# Fitting a minibinder to a basic patch on a DUF6036 protein

The target, a DUF6036 domain-containing protein from the Cyanobacteriota/Melainabacteria group: MYYEEEIKALNQSRLKYLIVGGLAVNLYGVHRLTRDLDLMIDISEENLNKFAEIMKKLGYASKITLEKAKNLVALCFHHTKDEFKQIDIFLKNPIDFKKAYRRRKVIKVKNVPFSCASLQDIIQMKEKAGRDRDWIDIGALRKITKS

The starting binder, 85 residues long: MSPEDVREDFEELAEEVAEEAKGGKEEAKNEVENIAAEMEDDPDLQPFLKDLKEKIEESKTNAEVAEVILEEAEKYVEKKEKELQ

Predicted complex (target, then binder):
């Protein structure tokens, strides 16, 4: 699975996170092309600093410092040697993280646990975003739940 | 998972369960199952999680679930701290 090393590092750190976006769709069994790892974390200064340190150890950097990003909705970390690897986090979470975390689904990929937002939370977030791709994803995800 | 991690994580879960109007039992069961998957390689933790899940299943109210979580987590922590002496 793409991003396996990054998820292992997050797991080892014990930083709580939720996989959302396109990779979450893949984890639930919908085949679609995705390049980014989209995450929610419990937003705090401590957790953001911890996340940034993990990203640095993995070879990622952001164009904007955490201090300068404080009013943004999201922050992108790009891998310094692999231009196709990008990790995005929300700085203003679209749903309550603590409640969403308790609803999480742990999906094992090659014995690595991936902490994924619940199917219902993913659908809710995609409905709010409302992009063409999001509606395609919602349709595919709903077919899995009707089976 | 350290004894302090167990104490902290499960005390937080118990507080959340005790405050829920409904769904606290299901939330607790989901958390135990997810931790078991996350910590598959921790052999001391697995028996504790299995016993905890069974006792949560037997509980009827959110108050009973929260109490079971606190009691079982403390037993595990006590056992692990005794092993360090």
């Amino acid at each position: 699975m793409y991003y396996e090393e990054e998820i292992k590092a997050l797991n080892q750190s014990r930083l709580k996170y939720l996989i959302v976006g396109g990779l979450a769709v893949n984890l639930y069994g919908v085949h679609r092309l995705t390049r980014d790892l989209d995450l929610m974390i419990d937003i705090s200064e401590e957790n953001l600093n911890k996340f940034a340190e993990i990203m640095k150890k993995l070879g990622y950097a952001s164009k904007i410092t955490l201090e300068k990003a404080k009013n943004l909705v999201a922050l992108c970390f790009h891998h310094t040697k692999d231009e196709f690897k990008q990790i995005d986090i929300f700085l203003k979470n679209p749903i309550d993280f603590k409640k969403a975390y308790r609803r999480r689904k742990v999906i094992k990929v090659k014995n690595v646990p991936f902490s994924c937002a619940s199917l219902q939370d993913i659908i809710q977030m995609k409905e709010k975003a409302g992009r063409d791709r999001d509606w395609i994803d919602i349709g595919a995800l709903r077919k899995i739940t009707k089976s | 998972m350290s004894p302090e991690d167990v104490r902290e994580d499960f005390e937080e879960l118990a507080e959340e369960v005790a405050e829920e109007a409904k769904g606290g039992k299901e939330e607790a069961k989901n958390e135990v199952e997810n931790i078991a998957a996350e910590m598959e390689d921790d052999p001391d933790l697995q028996p504790f999680l299995k016993d905890l899940k069974e006792k949560i299943e037997e509980s009827k109210t959110n108050a009973e679930v929260a109490e079971v979580i606190l009691e079982e987590a403390e037993k595990y922590v006590e056992k692990k701290e005794k092993e360090l002496q």

The target site is rich in positive charge, with R14, K16 and R104 in loops, R102 in a helix, and K108 on a strand alongside V106. The binder's first helix faces R14, K16 and R102, while its second helix and the following loop run from R102 to K108. All structures and binding effects here are computed, not measured.

Each candidate makes swaps in the binder of the current lead, initially the starting design.

## 1. D9E, N30Q and A37G

Predicted binding for this candidate is far weaker than for the current lead. Originally, D9 pairs with target R14, N30 hydrogen-bonds to the backbone of R102 and R104, and A37 meets V106 and K108. The candidate has no reliable pose, so any explanation rests on those earlier contacts. Glutamine may overreach, or glycine may loosen the helix.

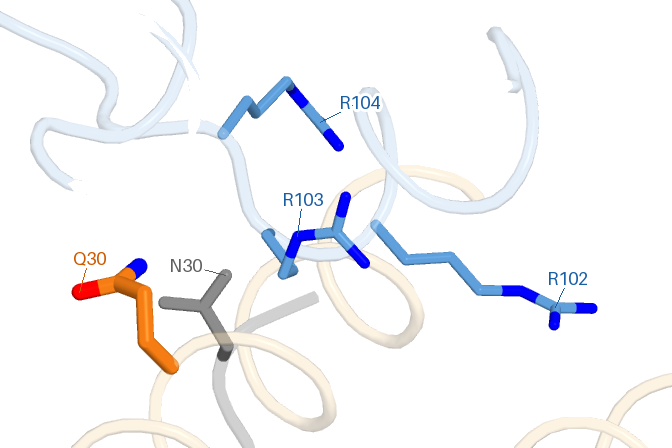
N30Q near R102, R103 and R104, with the old side chain gray, the new one orange and target residues blue. The close-ups each come from a single predicted structure, whose polar contacts are dashed; only those that persist from model to model count as bonds in the text.

## 2. E12Y and M39E

This variant is modelled as a much weaker binder, with no dependable placement. Tyrosine cannot keep E12's salt bridge to target K16. M39 only grazes R14, so a charge there might instead disturb the binder's own packing.

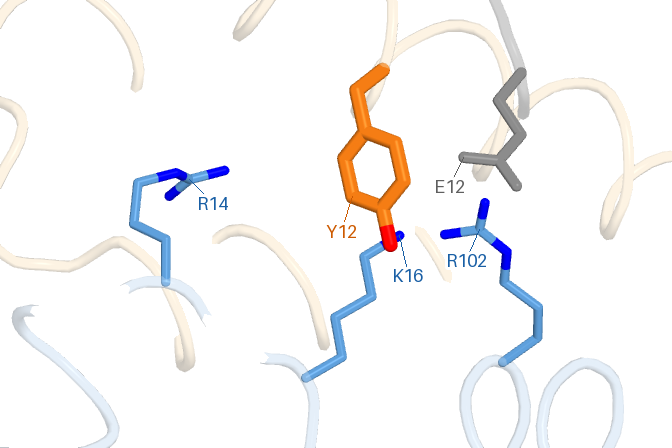
E12Y laid onto the earlier pose, with target R14, K16 and R102.

## 3. D5N, L13K and N34D

Here the swaps sharply lower predicted binding and leave the pose uncertain. D5N removes the charge that pairs with target R14, and L13K puts a cation where leucine lies against R102. N34D gives up the hydrogen-bond donor of an amide that engages the backbone of R104 and V106. Any could contribute.

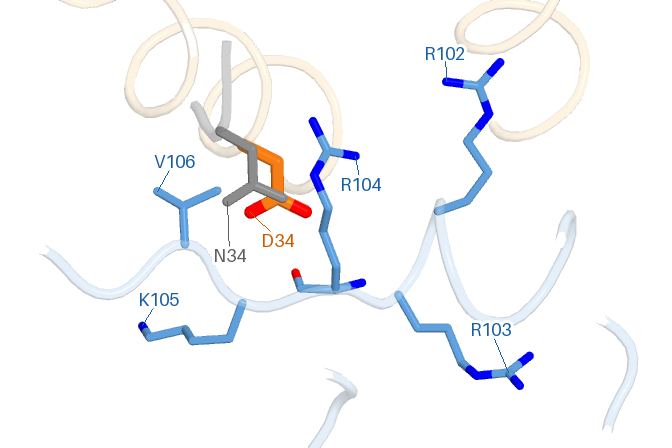
N34D laid onto the earlier pose, with target R102 through V106.

## 4. E12K and L13V

After these swaps, we expect a large loss in affinity, and no convincing complex emerges. Lysine at 12 could turn attraction to target K16 into repulsion, while valine has less reach than leucine toward R102.

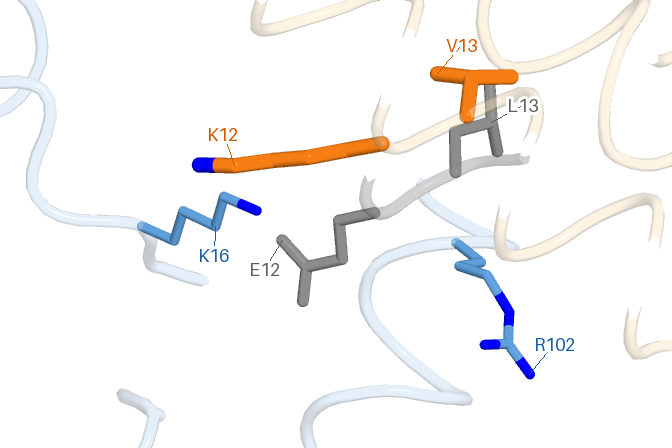
E12K and L13V, with target K16 and R102.

## 5. N34M

The computed verdict on N34M is a heavy loss. Asparagine both packs against target R104 and V106 and hydrogen-bonds to their backbone. Methionine offers packing but no amide, and docking becomes unreliable. With just one swap involved, this suggests that those hydrogen bonds help set the helix in place.

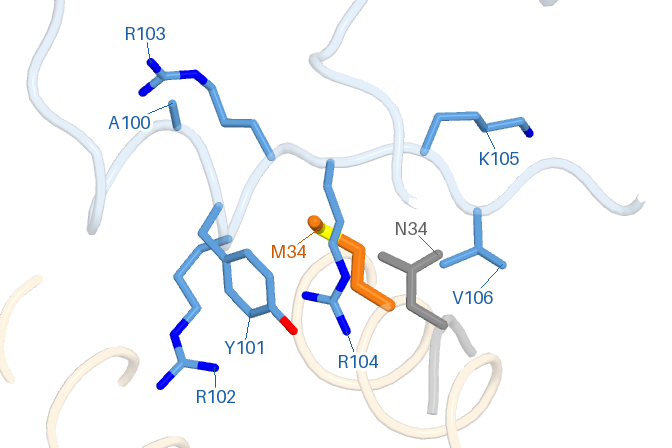
N34M laid onto the earlier pose, with target A100 through V106.

## 6. E31F and E40D

Binding seems far weaker in the model, which settles on no clear pose. Phenylalanine cannot replace E31's salt bridges to target R102 and R104. Aspartate keeps the charge with which E40 meets K108, on a shorter arm.

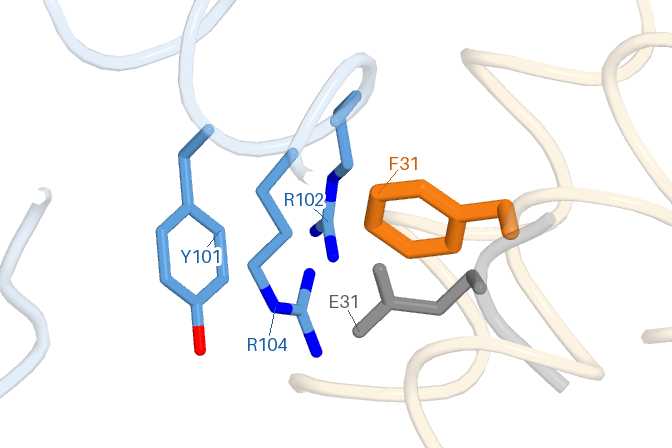
E31F laid onto the earlier pose, with target Y101, R102 and R104.

## 7. D5E, E27L and E38F

Against the current lead, this is predicted to be a much poorer binder, of uncertain orientation. D5E keeps the acid facing target R14, and E27L changes a side chain lying against R102. E38F puts a rigid ring where glutamate meets R104 and V106. It may fit badly, but the swaps cannot be judged separately.

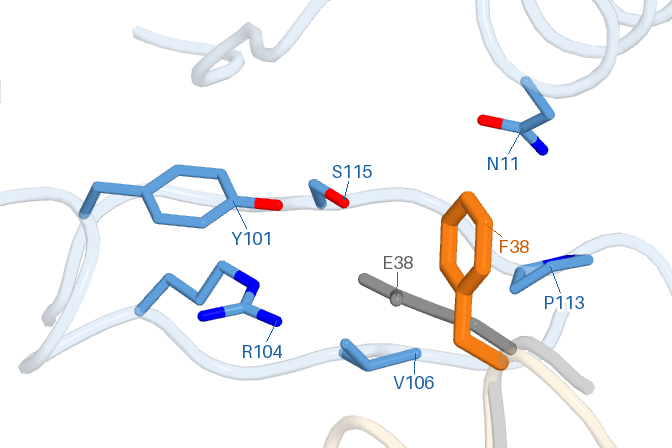
E38F, with target N11, Y101, R104, V106, P113 and S115.

## 8. D5I, E27N and E40R

Together these cut predicted binding steeply, and no trustworthy pose remains. Isoleucine cannot form a salt bridge with target R14, asparagine shortens the side chain beside R102, and arginine confronts K108 with a like charge.

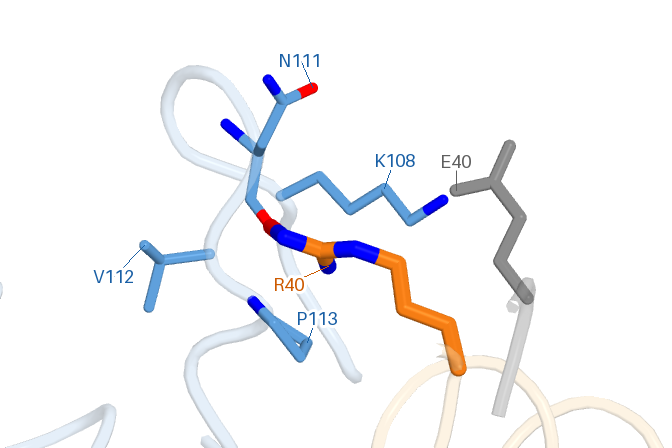
E40R, with target K108, N111, V112 and P113.

## 9. N34Y and E40D

With this pair, affinity is expected to fall far below the current lead's, and the placement is doubtful. Tyrosine replaces the compact amide against the target backbone with a bulky ring. That fits the N34M result, although the shorter acid facing K108 may also matter.

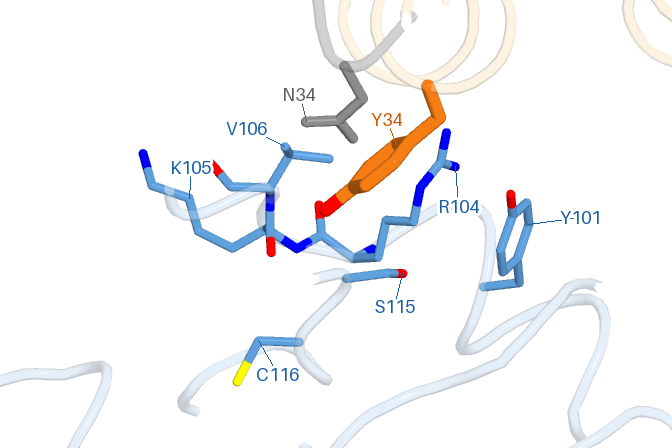
N34Y laid onto the earlier pose, with target Y101, R104, K105, V106, S115 and C116.

## 10. L13I and E31R

The prediction here is a large loss, without a well-defined complex. Arginine at 31 probably repels target R102 and R104, which the glutamate bridges. Isoleucine also reshapes the nonpolar contact with R102.

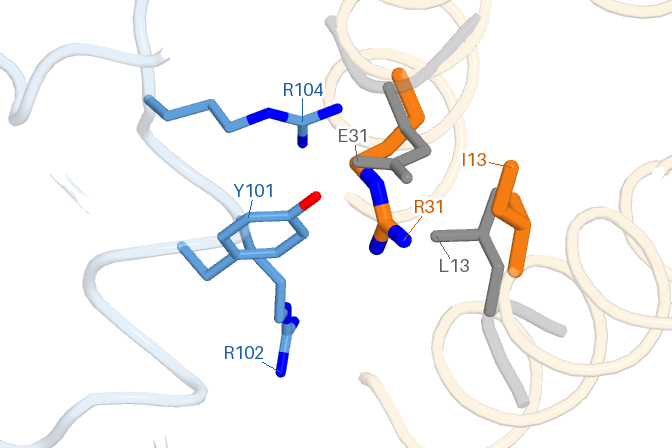
E31R and L13I, with target Y101, R102 and R104.

## 11. M1D, I35E and E38A

Modelled binding is much lower, and the pose is unresolved. M1 and I35 only brush target R14 and R104 respectively, though I35E could disrupt packing between the binder's helices. Alanine at 38 leaves little side chain to reach R104 or cover V106.

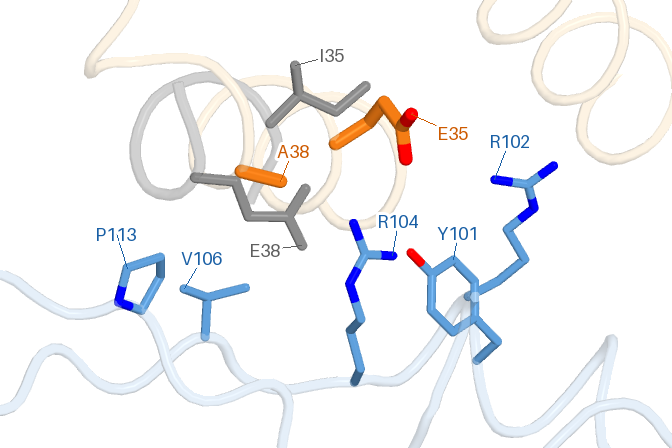
E38A and I35E laid onto the earlier pose, with target Y101, R102, R104, V106 and P113.

## 12. D9E, L13G and E31Q

This candidate computes as a far weaker binder, lacking a credible pose. D9E lengthens the acid near target R14, and glycine removes the leucine beside R102 while possibly destabilizing the helix. E31Q keeps the shape but drops the charge, consistent with a need for an acid there, though not proof of it.

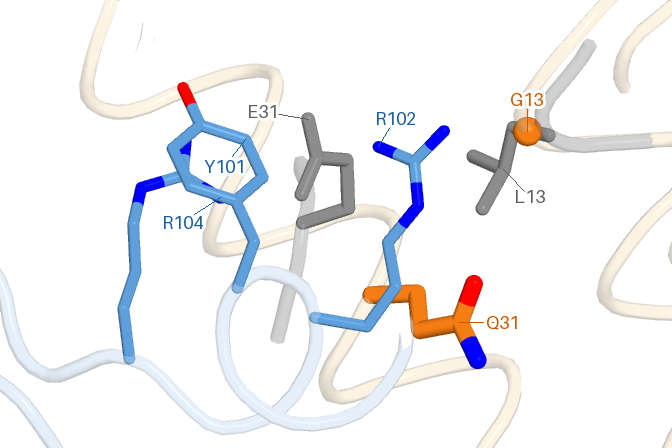
E31Q and L13G laid onto the earlier pose, with target Y101, R102 and R104.

## 13. E38K

On its own, E38K greatly lowers predicted binding and leaves docking uncertain. The glutamate pairs with target R104 and rests on V106. A positive charge in that spot is probably repelled by the arginine.

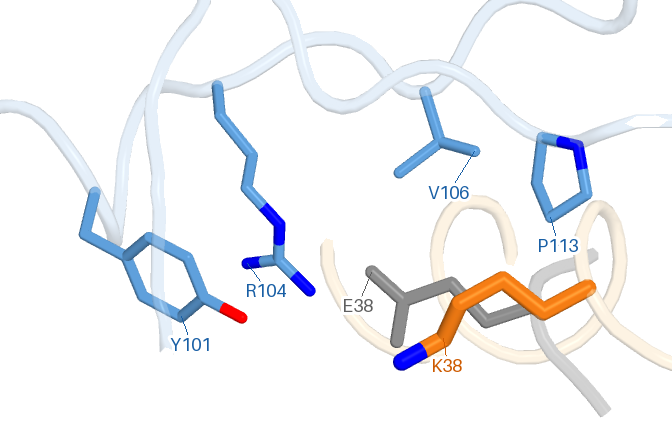
E38K, with target Y101, R104, V106 and P113.

## 14. D9E, A37V and E40F

After these swaps, the binder shows a predicted gain in affinity, and all three carry forward. The acid at 9 switches partners from target R14 to K16. V37 still packs against V106, although the backbone hydrogen bond to K108 is gone. F40 trades the K108 salt bridge for packing against K108 and N111.

Lysine's hydrocarbon stem can support a ring, so added nonpolar contact may outweigh the lost polar bonds, but no single swap can take the credit. D9E is evidently tolerable in this company, which shifts suspicion to its partners in candidates 1 and 12.

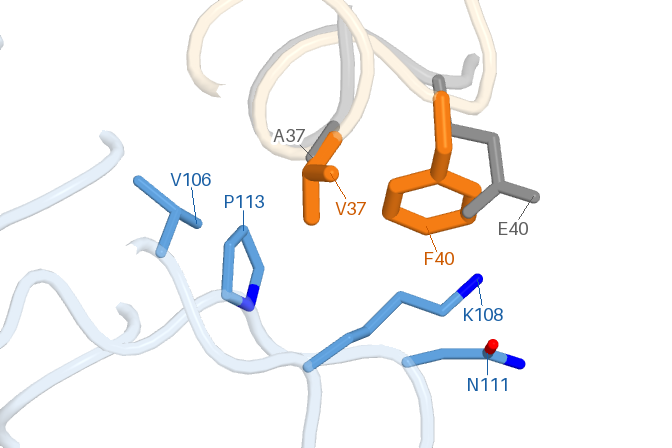
A37V and E40F, with target V106, K108, N111 and P113.

## 15. E27K and E38M

Predicted binding is higher than for the current lead, and both swaps are kept. E27 by now scarcely reaches target R102, whereas K27 packs against it, presumably through its stem. Binder L13 loses its own contact with that arginine.

M38 gives up the R104 salt bridge and packs against target N11, V106 and P113. That bridge is therefore dispensable here. A flexible, uncharged chain may fit where the earlier ring, methyl group and cation did not, though those were tried in a different background.

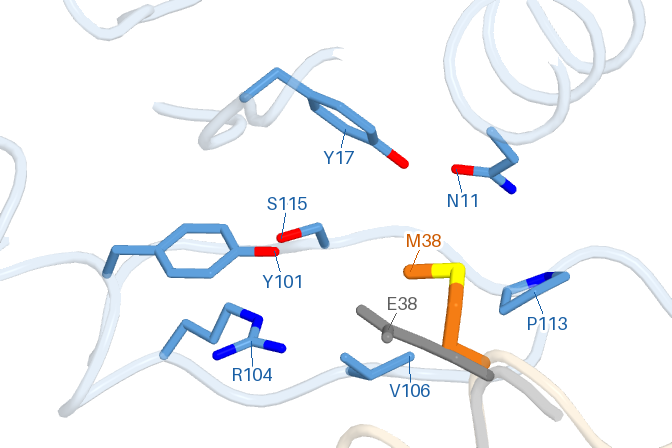
E38M, with target N11, Y17, Y101, R104, V106, P113 and S115.

## 16. D5E

This variant is modelled as a stronger binder and becomes the current lead. Like aspartate, glutamate packs against target R14 and forms a salt bridge with it, while binder E12 loses a bridge it had acquired to R102. The contacts do not explain the gain, though glutamate's greater helix propensity might. The result makes D5E a less likely cause of candidate 7's loss.

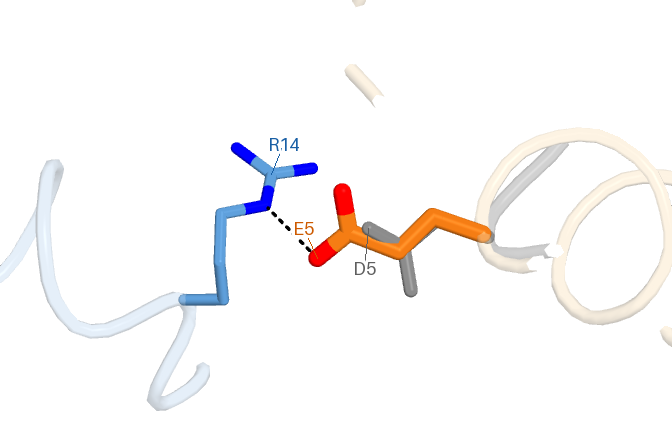
D5E, with target R14.

## 17. E9V

Here E9V sharply lowers predicted binding, so the current lead stands. Valine cannot keep the salt bridge to target K16 and finds no lasting partner. Binder E5 and E31 also stop packing against R14 and R102 respectively, suggesting that the acid at 9 helps seat more than its own side chain.

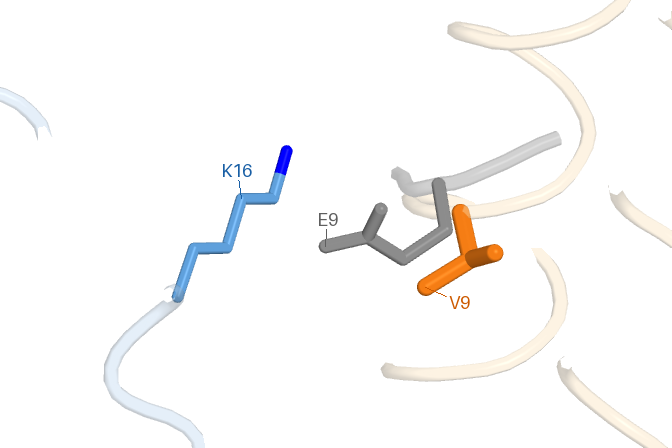
E9V, with target K16.

## What the target wants

The best design is candidate 16, carrying D5E, D9E, E27K, A37V, E38M and E40F: MSPEEVREEFEELAEEVAEEAKGGKEKAKNEVENIAVMMFDDPDLQPFLKDLKEKIEESKTNAEVAEVILEEAEKYVEKKEKELQ

Its interface is confidently modelled, and its predicted binding is far better than the starting design's.

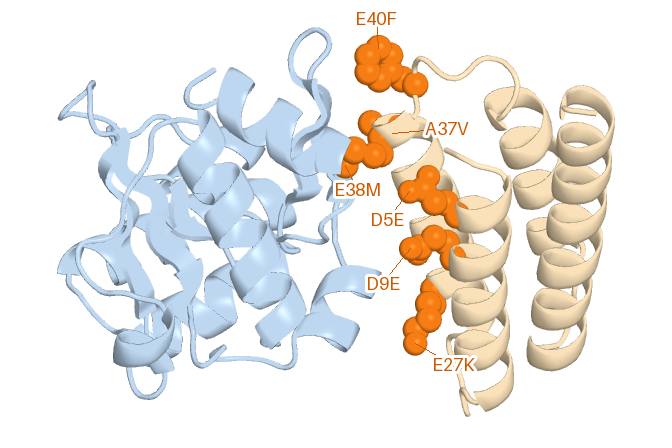
The final complex, with the target pale blue, the binder pale orange and side chains that differ from the start as orange spheres.

The predictions favor acids facing the target's basic residues: binder E5 at R14, E9 and E12 at K16, E16 at R102, and E31 between R102 and R104. They also favor small amides against the target backbone, N30 at R102 and R104, and N34 at R104 and V106. Single swaps give the clearest support for E5, E9 and N34, while binder E16 is never varied.

Toward the end of the second helix, the preference turns nonpolar. Binder V37 and M38 cover target V106, with M38 also reaching N11 and P113, and F40 lies against K108, N111 and P113. Near the helix's other end, K27 packs against R102. These all arrive in combinations, so their individual value is less certain.

The predictions argue against removing the acid at 9, replacing the amide at 34, or putting lysine at 38. More tentatively, they discourage positive charges at 12, 31 and 40, and glycine within the contacting helices.